User: The target is a putative pre-16S rRNA nuclease from Alphaproteobacteria.

Target sequence: MTICNHVNFFSKIINHKIICLDLGSKNIGVAISDQGLKFANPLNLIKRKNFKVVTYKIISIIKAENIGGIVLGWPINMDGSQGPRCDATRDFAYAFLRVFEIPICFHDERLSTIAADNILKSFDISRQKKNEKKDAIAASWILQSLLDVYNNNNLESLNG

Starting minibinder: NEELKRLYKKLMALFAERYEKMIRQAEEAGDEEEARAIREQMGKQLRYIMEVYREEMEEERRQ

Structure prediction before any mutation:
């Protein structure tokens, strides 16, 4: 079982891609990194079905894309407190690890600027409509945020 | 509608600003090949967002 802080996560996934899952939307938004860990791209959407179906689809992507680690968005409340969505995210990670062992890292979305956060929140509200590709855009932003920190050698600033 | 258009303009500007910073850093380091790769990535990402916008506008028109 490998819930990792950011430093340990990147040490374990050398020569692999990263998948990011945005669990905060109606469906699961998916983004994937390149091999060089430079860029995040929106990939697709996973419909929220029963856990077994969702897990199988994620594992299929992991194998097809040479994924070495999963990033989950960490949905801290605006005031910095952890709420039910953080509990749900943690529960998902542990349940997934019972089925498939892989490094998992949580990434706090609030590390964006306040202006960026406001724009993304407005976009999250608009995602209540039908366009499934919107969820993948949000996931790509989360993943790119983490990759930027990694590429600037600032992982330790994430407190863990 | 106009609110949706403004939102996507802000979203695209947000993504572009991130890539522009990365491009400037690569150029300051003299890494022209990296700067070119970042420009290509920016174009790809902005085109993806624009396509989502167009799909959403098409969906709105049907309603």
């Amino acid at each position: 079982m490998t819930i990792c802080n950011h430093v340990n996560f990147f040490s374990k996934i050398i020569n692999h891609k990263i998948i990011c899952l945005d669990l905060g939307s109606k469906n699961i938004g998916v983004a994937i990194s390149d091999q060089g860990l430079k860029f995040a791209n929106p990939l697709n959407l996973i419909k929220r079905k029963n856990f077994k179906v969702v897990t199988y689809k994620i594992i299929s992507i992991i194998k097809a894309e040479n994924i070495g680690g999963i990033v989950l968005g960490w949905p801290i409340n605006m005031d910095g407190s952890q709420g039910p969505r953080c509990d749900a995210t943690r529960d998902f990670a542990y349940a997934f690890l019972r089925v498939f062992e892989i490094p998992i890292c949580f990434h706090d979305e609030r590390l964006s600027t306040i202006a960026a956060d406001n724009i993304l929140k407005s976009f999250d509200i608009s995602r209540q409509k039908k366009n499934e590709k919107k969820d993948a855009i949000a996931a790509s932003w989360i993943l790119q945020s983490l990759l930027d920190v990694y590429n600037n050698n600032n992982l330790e600033s994430l407190n863990g | 509608n106009e609110e949706l258009k403004r939102l996507y303009k802000k979203l695209m500007a947000l993504f572009a600003e991130r890539y522009e910073k990365m491009i400037r850093q690569a150029e300051e380091a003299g890494d022209e090949e990296e700067a070119r790769a970042i420009r290509e990535q920016m174009g790809k990402q902005l085109r993806y967002i624009m396509e989502v916008y167009r799909e959403e506008m098409e969906e709105e028109r049907r309603q």

Expert: All structures and binding effects here are model predictions, not experimental findings.

User: Where does the binder variant with L7I, F15Y, Q41V and K44T stand relative to the starting design?

Expert: Far behind in predicted binding. On the first helix, Y15 gains hydrogen bonds to target S140 and the I137 backbone, while binder Q45 loses its bond to S140. On the second, V41 cannot make glutamine's hydrogen bonds to target N41 and the A40 backbone. I7 keeps the old contacts, and position 44 hardly participates. The rearranged polar network may be the cost. The starting design remains the template, the best so far and the basis for the next variant.

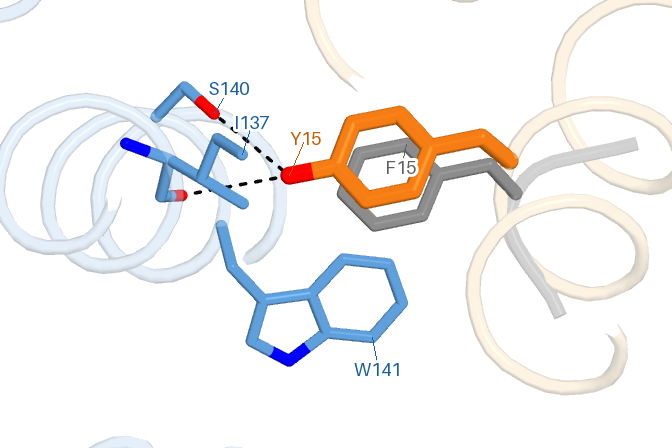
F15Y beside target I137, S140 and W141, with the old side chain gray, the new one orange and target residues blue. Here and below, any dashes link polar atoms that lie close in one sampled model; only those that persist from model to model count as bonds in the text.

User: Briefly: L14M plus Q41H, and binding?

Expert: The pair improves predicted binding. Like leucine, M14 lies against target A116, I119, L120 and W141. H41 keeps the contact with target F39 and the A40 backbone hydrogen bond, but loses the bond to N41. Binder Q45 now reaches target P42. Flexible methionine or histidine's ring may fit better, though neither is tested alone. Both mutations enter the template.

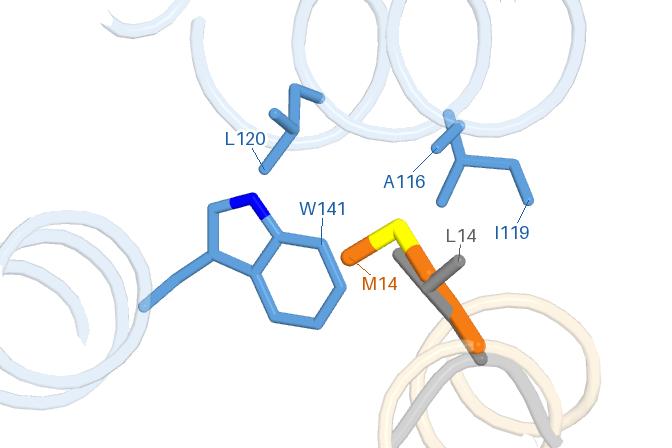
L14M among target A116, I119, L120 and W141.

User: With Y48K and E55I, does the binder become less sticky toward the target?

Expert: Yes, it is predicted to be much less sticky. On the second helix, Y48 spans target P42, K133 and I137, whereas lysine retains only P42. I55 gives up glutamate's salt bridge to target K133. Removing both a ring and a negative charge probably leaves that target lysine poorly accommodated. The template stays.

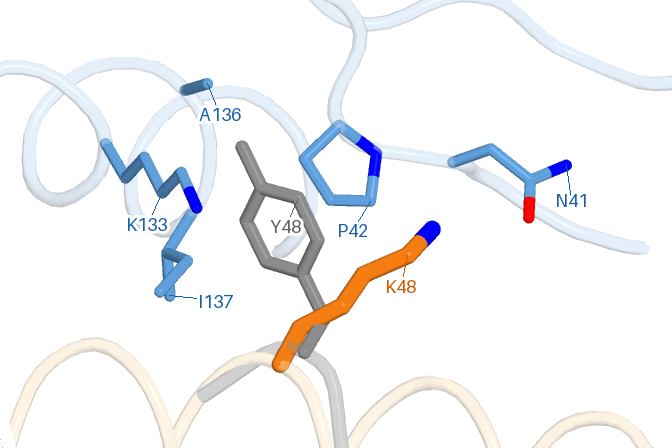
Y48K near target P42, K133 and I137.

User: Assuming the I38T and V52A variant were built, would it beat the template at binding?

Expert: Most likely, yes, according to the prediction. T38 still rests on target F39. Further along the second helix, A52 lets go of target K134 and I137 but keeps K133, and its backbone gains a hydrogen bond to N131. Binder E51 also reaches target K133, so smaller side chains may let the helix settle differently. Both mutations carry forward.

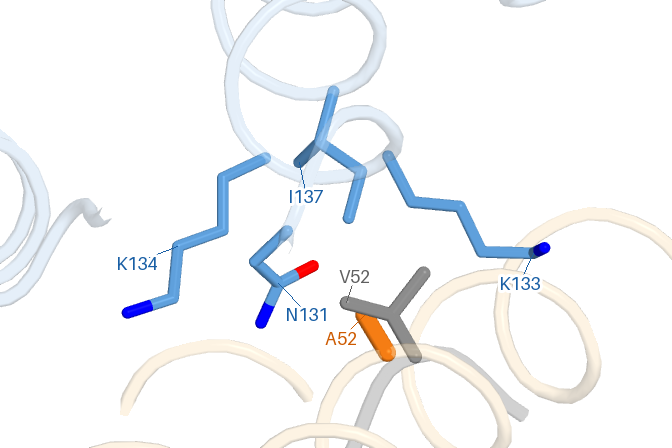
V52A beside target N131, K133, K134 and I137.

User: Would the binder bind better or worse after L11M, M22V, A52S and E55K?

Expert: Far worse, the model predicts, with no reliable placement from which to read new contacts. In the template, L11 meets target I119 and F123, M22 meets F39, and A52 and E55 meet K133. E55K would turn a salt bridge into repulsion, a plausible cause, though the other mutations may contribute. None is kept.

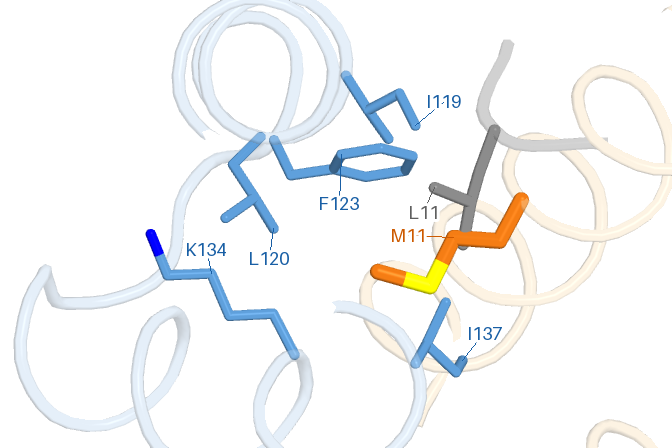
L11M near target I119, L120 and F123.

User: Do R18I and I49F hurt binding?

Expert: Yes, they severely hurt predicted binding, and the bound arrangement becomes uncertain. The template's R18, on the first helix, runs along target W141, Q144 and S145 and forms a salt bridge with D148. Isoleucine lacks that reach and charge. Phenylalanine might also crowd target I137, where binder I49 sits. The template is unchanged.

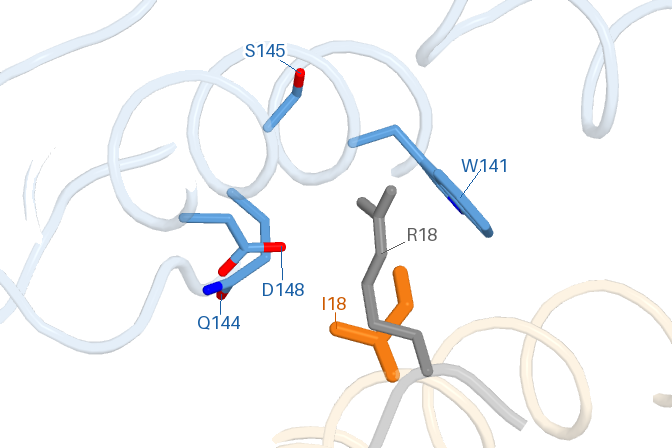
R18I beside target W141, Q144, S145 and D148.

User: Where does the R18K and E55R variant stand relative to the template?

Expert: Far behind in predicted binding, without a trustworthy docked structure. K18 preserves the positive charge that pairs with target D148, whereas R55 reverses the charge facing target K133. The reversal seems the likelier cause, but this pair cannot establish that. Both mutations are dropped.

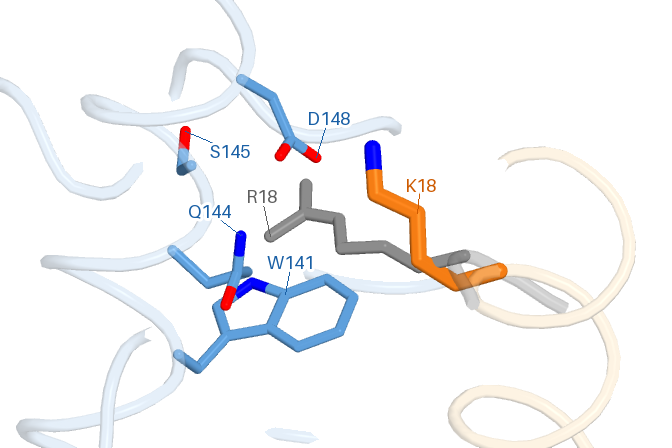
R18K overlaid on the template's pose, near target W141, Q144, S145 and D148.

User: Briefly: K10A, L11I, Q25R and Q45M, and binding?

Expert: Together they improve modelled binding. M45 gives up glutamine's hydrogen bond to target S140 but lies against P42, S140 and now I137, plausibly suiting this largely nonpolar patch. R25 rests against target N152, which glutamine only grazes. A10 still meets target I119, and I11 keeps I119 and F123. The credit belongs to the set, which joins the template.

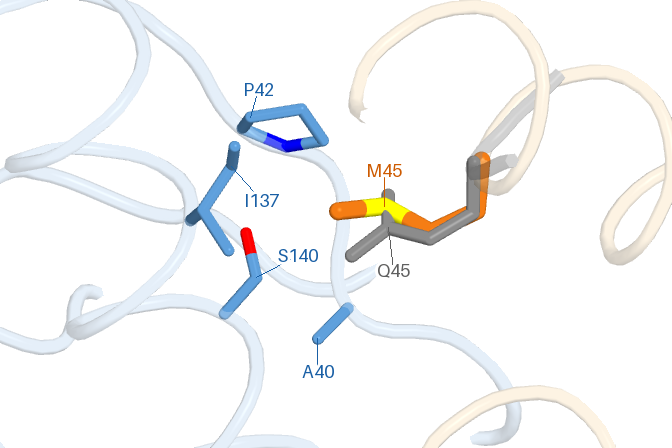
Q45M among target A40, P42, I137 and S140.

User: With T38M and I49L, does the binder become less sticky?

Expert: Yes, less sticky in the prediction. M38 still touches target F39, and L49 still touches I137. The losses lie elsewhere: binder M45 leaves target I137 and S140, and binder Y8 leaves target K134. Added bulk or altered branching may shift how the helices sit. Neither mutation is retained.

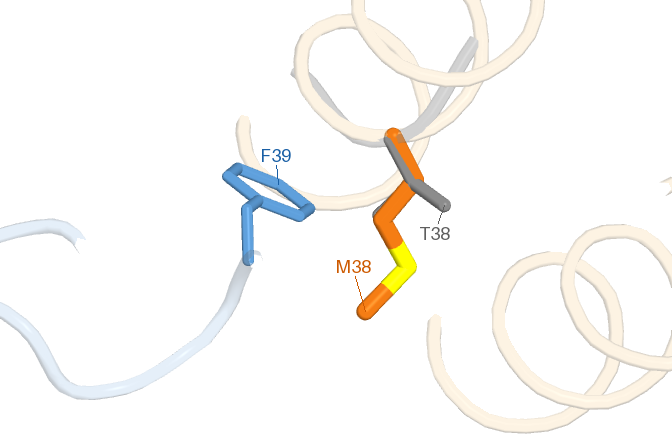
T38M beside target F39.

User: If the M45L and E55N variant were built, would it beat the template?

Expert: Probably not; its predicted binding falls short. Branched L45 keeps target P42 but loses I137 and S140, and neutral N55 cannot form the salt bridge with K133. New hydrogen bonds elsewhere, to target N131 and Q144, apparently do not compensate. The template keeps M45 and E55.

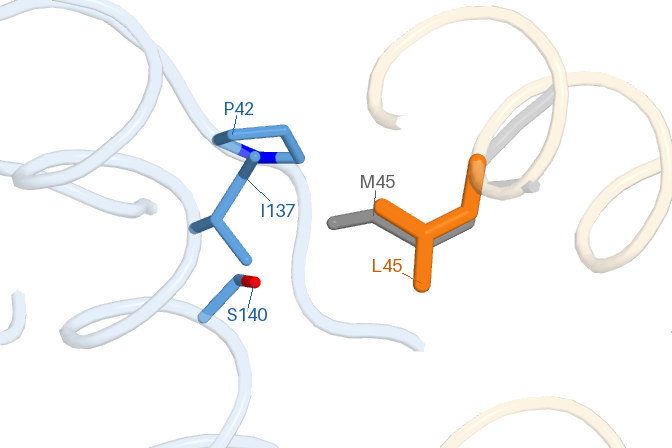
M45L near target P42, I137 and S140.

User: Would binding be better or worse after R18L, Y19F, E51Q and E56R?

Expert: Worse, by the prediction. L18 still touches target W141, Q144 and D148, but without a salt bridge. R56 loses the salt bridge to target K134 and, despite bonding to the K130 backbone, sits near positively charged K129. Q51 largely releases target K133, while F19 keeps Q144. Poorer charge matching is a reasonable explanation. The template stands.

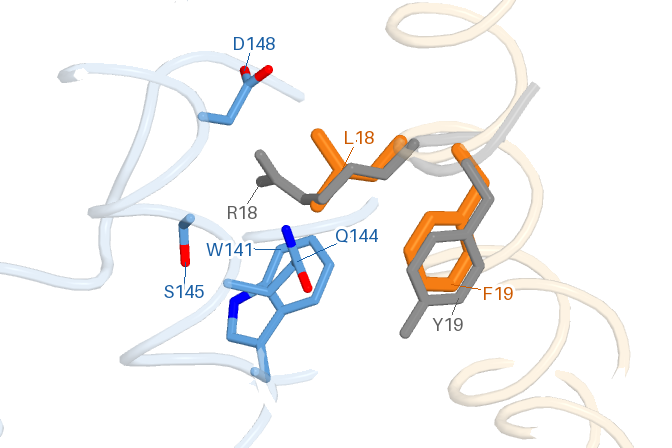
R18L and Y19F beside target W141, Q144, S145 and D148.

User: Do R18K and E34M hurt binding?

Expert: No, predicted binding is essentially unchanged. K18 loses target S145 but preserves the D148 salt bridge and the W141 and Q144 contacts. M34, early in the second helix, keeps target K38 and adds F39. Lysine thus appears acceptable at 18, pointing to E55R as the trouble in the earlier pairing. With no gain, the template stays.

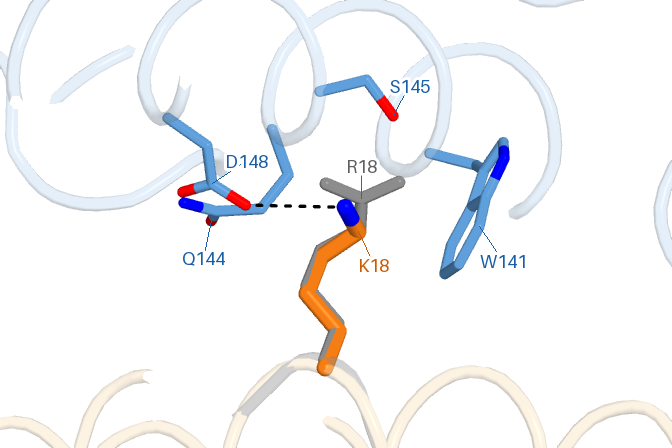
R18K near target W141, Q144, S145 and D148.

User: Where does the variant with A10S, E34Q, Y48F and Q63N stand?

Expert: Level with the template in predicted binding. F48 covers target P42, K133, A136 and I137 just as tyrosine does, suggesting that the ring matters more than its hydroxyl. S10 keeps target I119, Q34 loosens from K38, and terminal residue 63 remains peripheral. These mutations are not adopted.

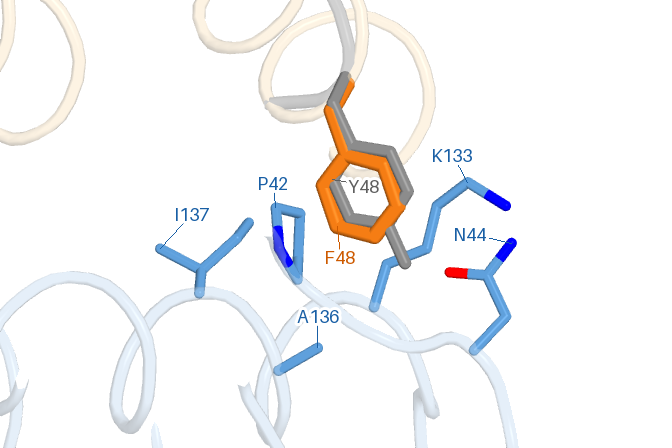
Y48F among target P42, K133, A136 and I137.

User: Briefly: A10P plus M14Y, and binding?

Expert: They greatly impair predicted binding. Y14 keeps target W141 but loses A116, I119 and L120, and binder F15 and R18 also shed contacts. P10 still touches target I119, yet proline interrupts a helix's backbone hydrogen bonding. Helix distortion, tyrosine's bulk or both could unseat the first helix. Neither carries forward.

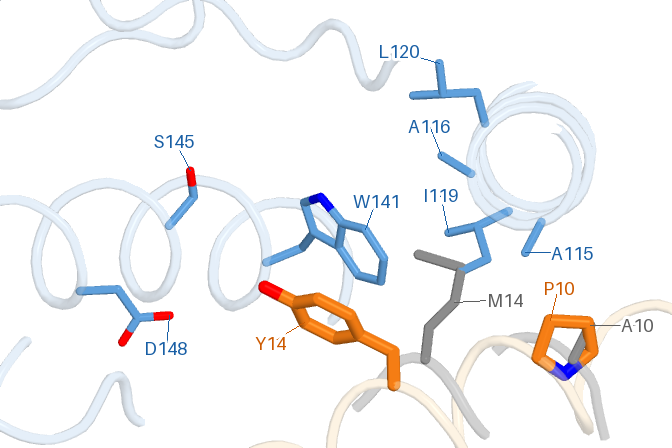
M14Y and A10P near target A116, I119, L120 and W141.

User: With I11V, M14E, E34K and E60L, does the binder become less sticky?

Expert: No, it is predicted to be about equally sticky. V11 loses target F123 and only brushes I119, while E14 retains just W141. K34 leaves target K38, and L60 loses a salt bridge to K129. The contacts do not explain why these losses are tolerated. The template is retained.

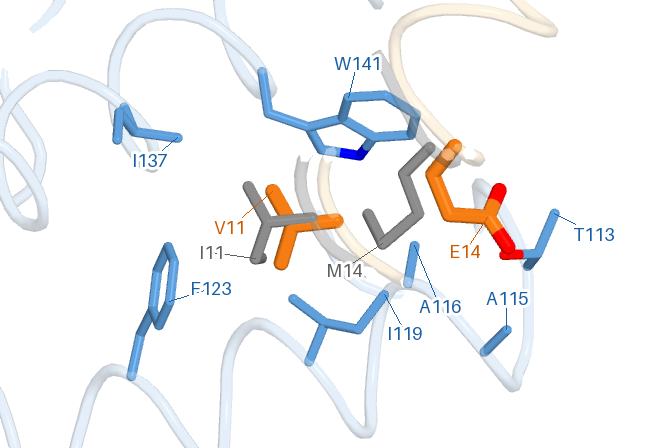
M14E and I11V near target A116, I119, F123, I137 and W141.

User: Assuming a variant with E34T, Y48A, E59R and Q63E were built, would it beat the template?

Expert: Probably not; it is expected to bind more weakly. A48 removes the ring covering target P42, K133, A136 and I137, and neighboring binder M45 slips off I137 and S140. T34 hydrogen-bonds to target K38 and R59 to the K130 backbone, while E63 makes no lasting contact. The lost packing probably outweighs those new bonds. The template stays.

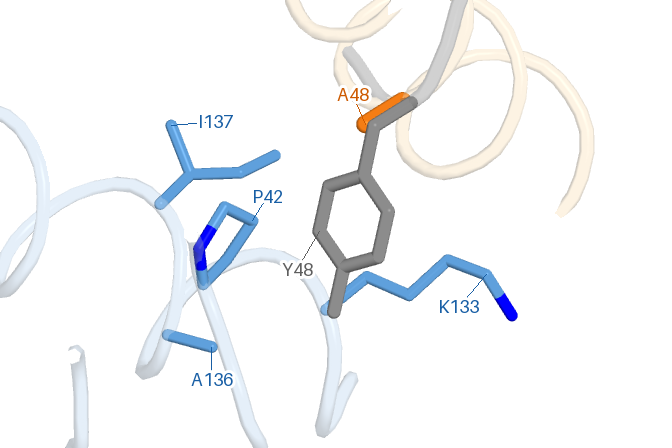
Y48A beside target P42, K133, A136 and I137.

User: Would the binder bind better or worse after R18L and Y48D?

Expert: Much worse in the model, which finds no dependable binding arrangement. L18 removes the charge paired with target D148, and D48 would put a short, charged group where a ring covers target P42 and I137. This probably weakens the grip of both helices. Both mutations are discarded.

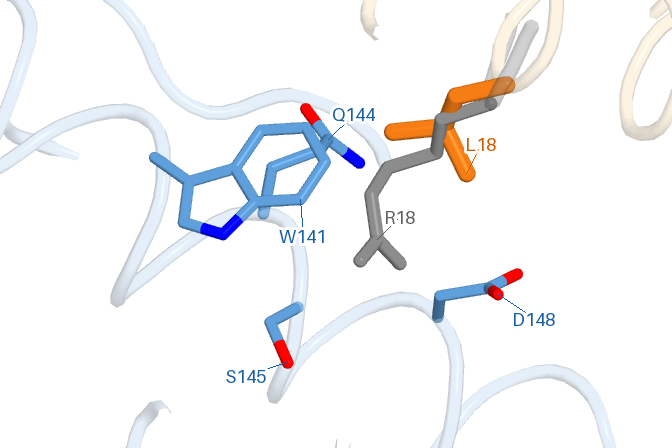
R18L overlaid on the template's pose, beside target W141, Q144, S145 and D148.

User: Do E34D and E56D hurt binding?

Expert: No, computed binding is essentially unchanged. D34 forms a salt bridge with target K38, which glutamate simply rests against. D56 keeps the salt bridge to target K134 and adds a hydrogen bond to N131. Shorter acids apparently reach these flexible lysines well enough, but the template keeps its glutamates.

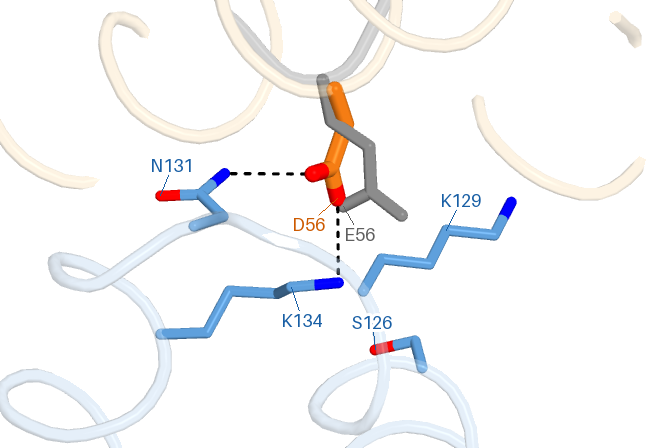
E56D near target S126, K129, N131 and K134.

User: Which design is best overall?

Expert: The template carrying K10A, L11I, L14M, Q25R, I38T, Q41H, Q45M and V52A. It is predicted to bind far better than the starting design, with a confidently modelled interface.

Final sequence: NEELKRLYKAIMAMFAERYEKMIRRAEEAGDEEEARATREHMGKMLRYIMEAYREEMEEERRQ

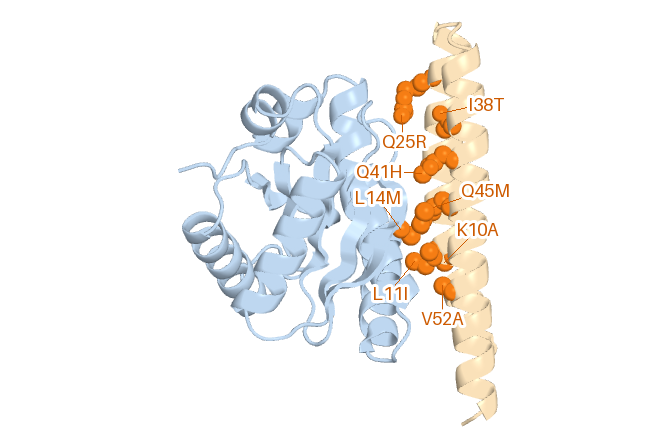
The final complex, with the target pale blue, the binder pale orange and side chains that differ from the start as orange spheres.

User: What does this target want from a binder?

Expert: The predictions favor nonpolar packing bordered by matched charges, although individual preferences are inferred from grouped mutations. On the binder's second helix, they favor tyrosine or phenylalanine at 48 and methionine at 45 over target P42 and I137, alongside I49 and a small alanine at 52. Binder T38 and H41 suit target F39, with H41 also bonding to the A40 backbone.

On the first helix, binder L7, I11, M14 and F15 cover the patch around target I119, F123 and W141, though a variant with V11 and E14 is tolerated. The favored charges are arginine or lysine at 18 for target D148, glutamate at 55 for target K133, and either acid at 56 for target K134. Binder position 34 accepts varied chemistry.

The predictions argue against removing the ring at 48, neutralizing 18, replacing E55 or putting a positive charge at 56. They also disfavor proline at 10 combined with tyrosine at 14. Even conservative swaps to leucine at 45 or 49 appear in variants with weaker predicted binding, so shape seems to matter as well as hydrophobicity.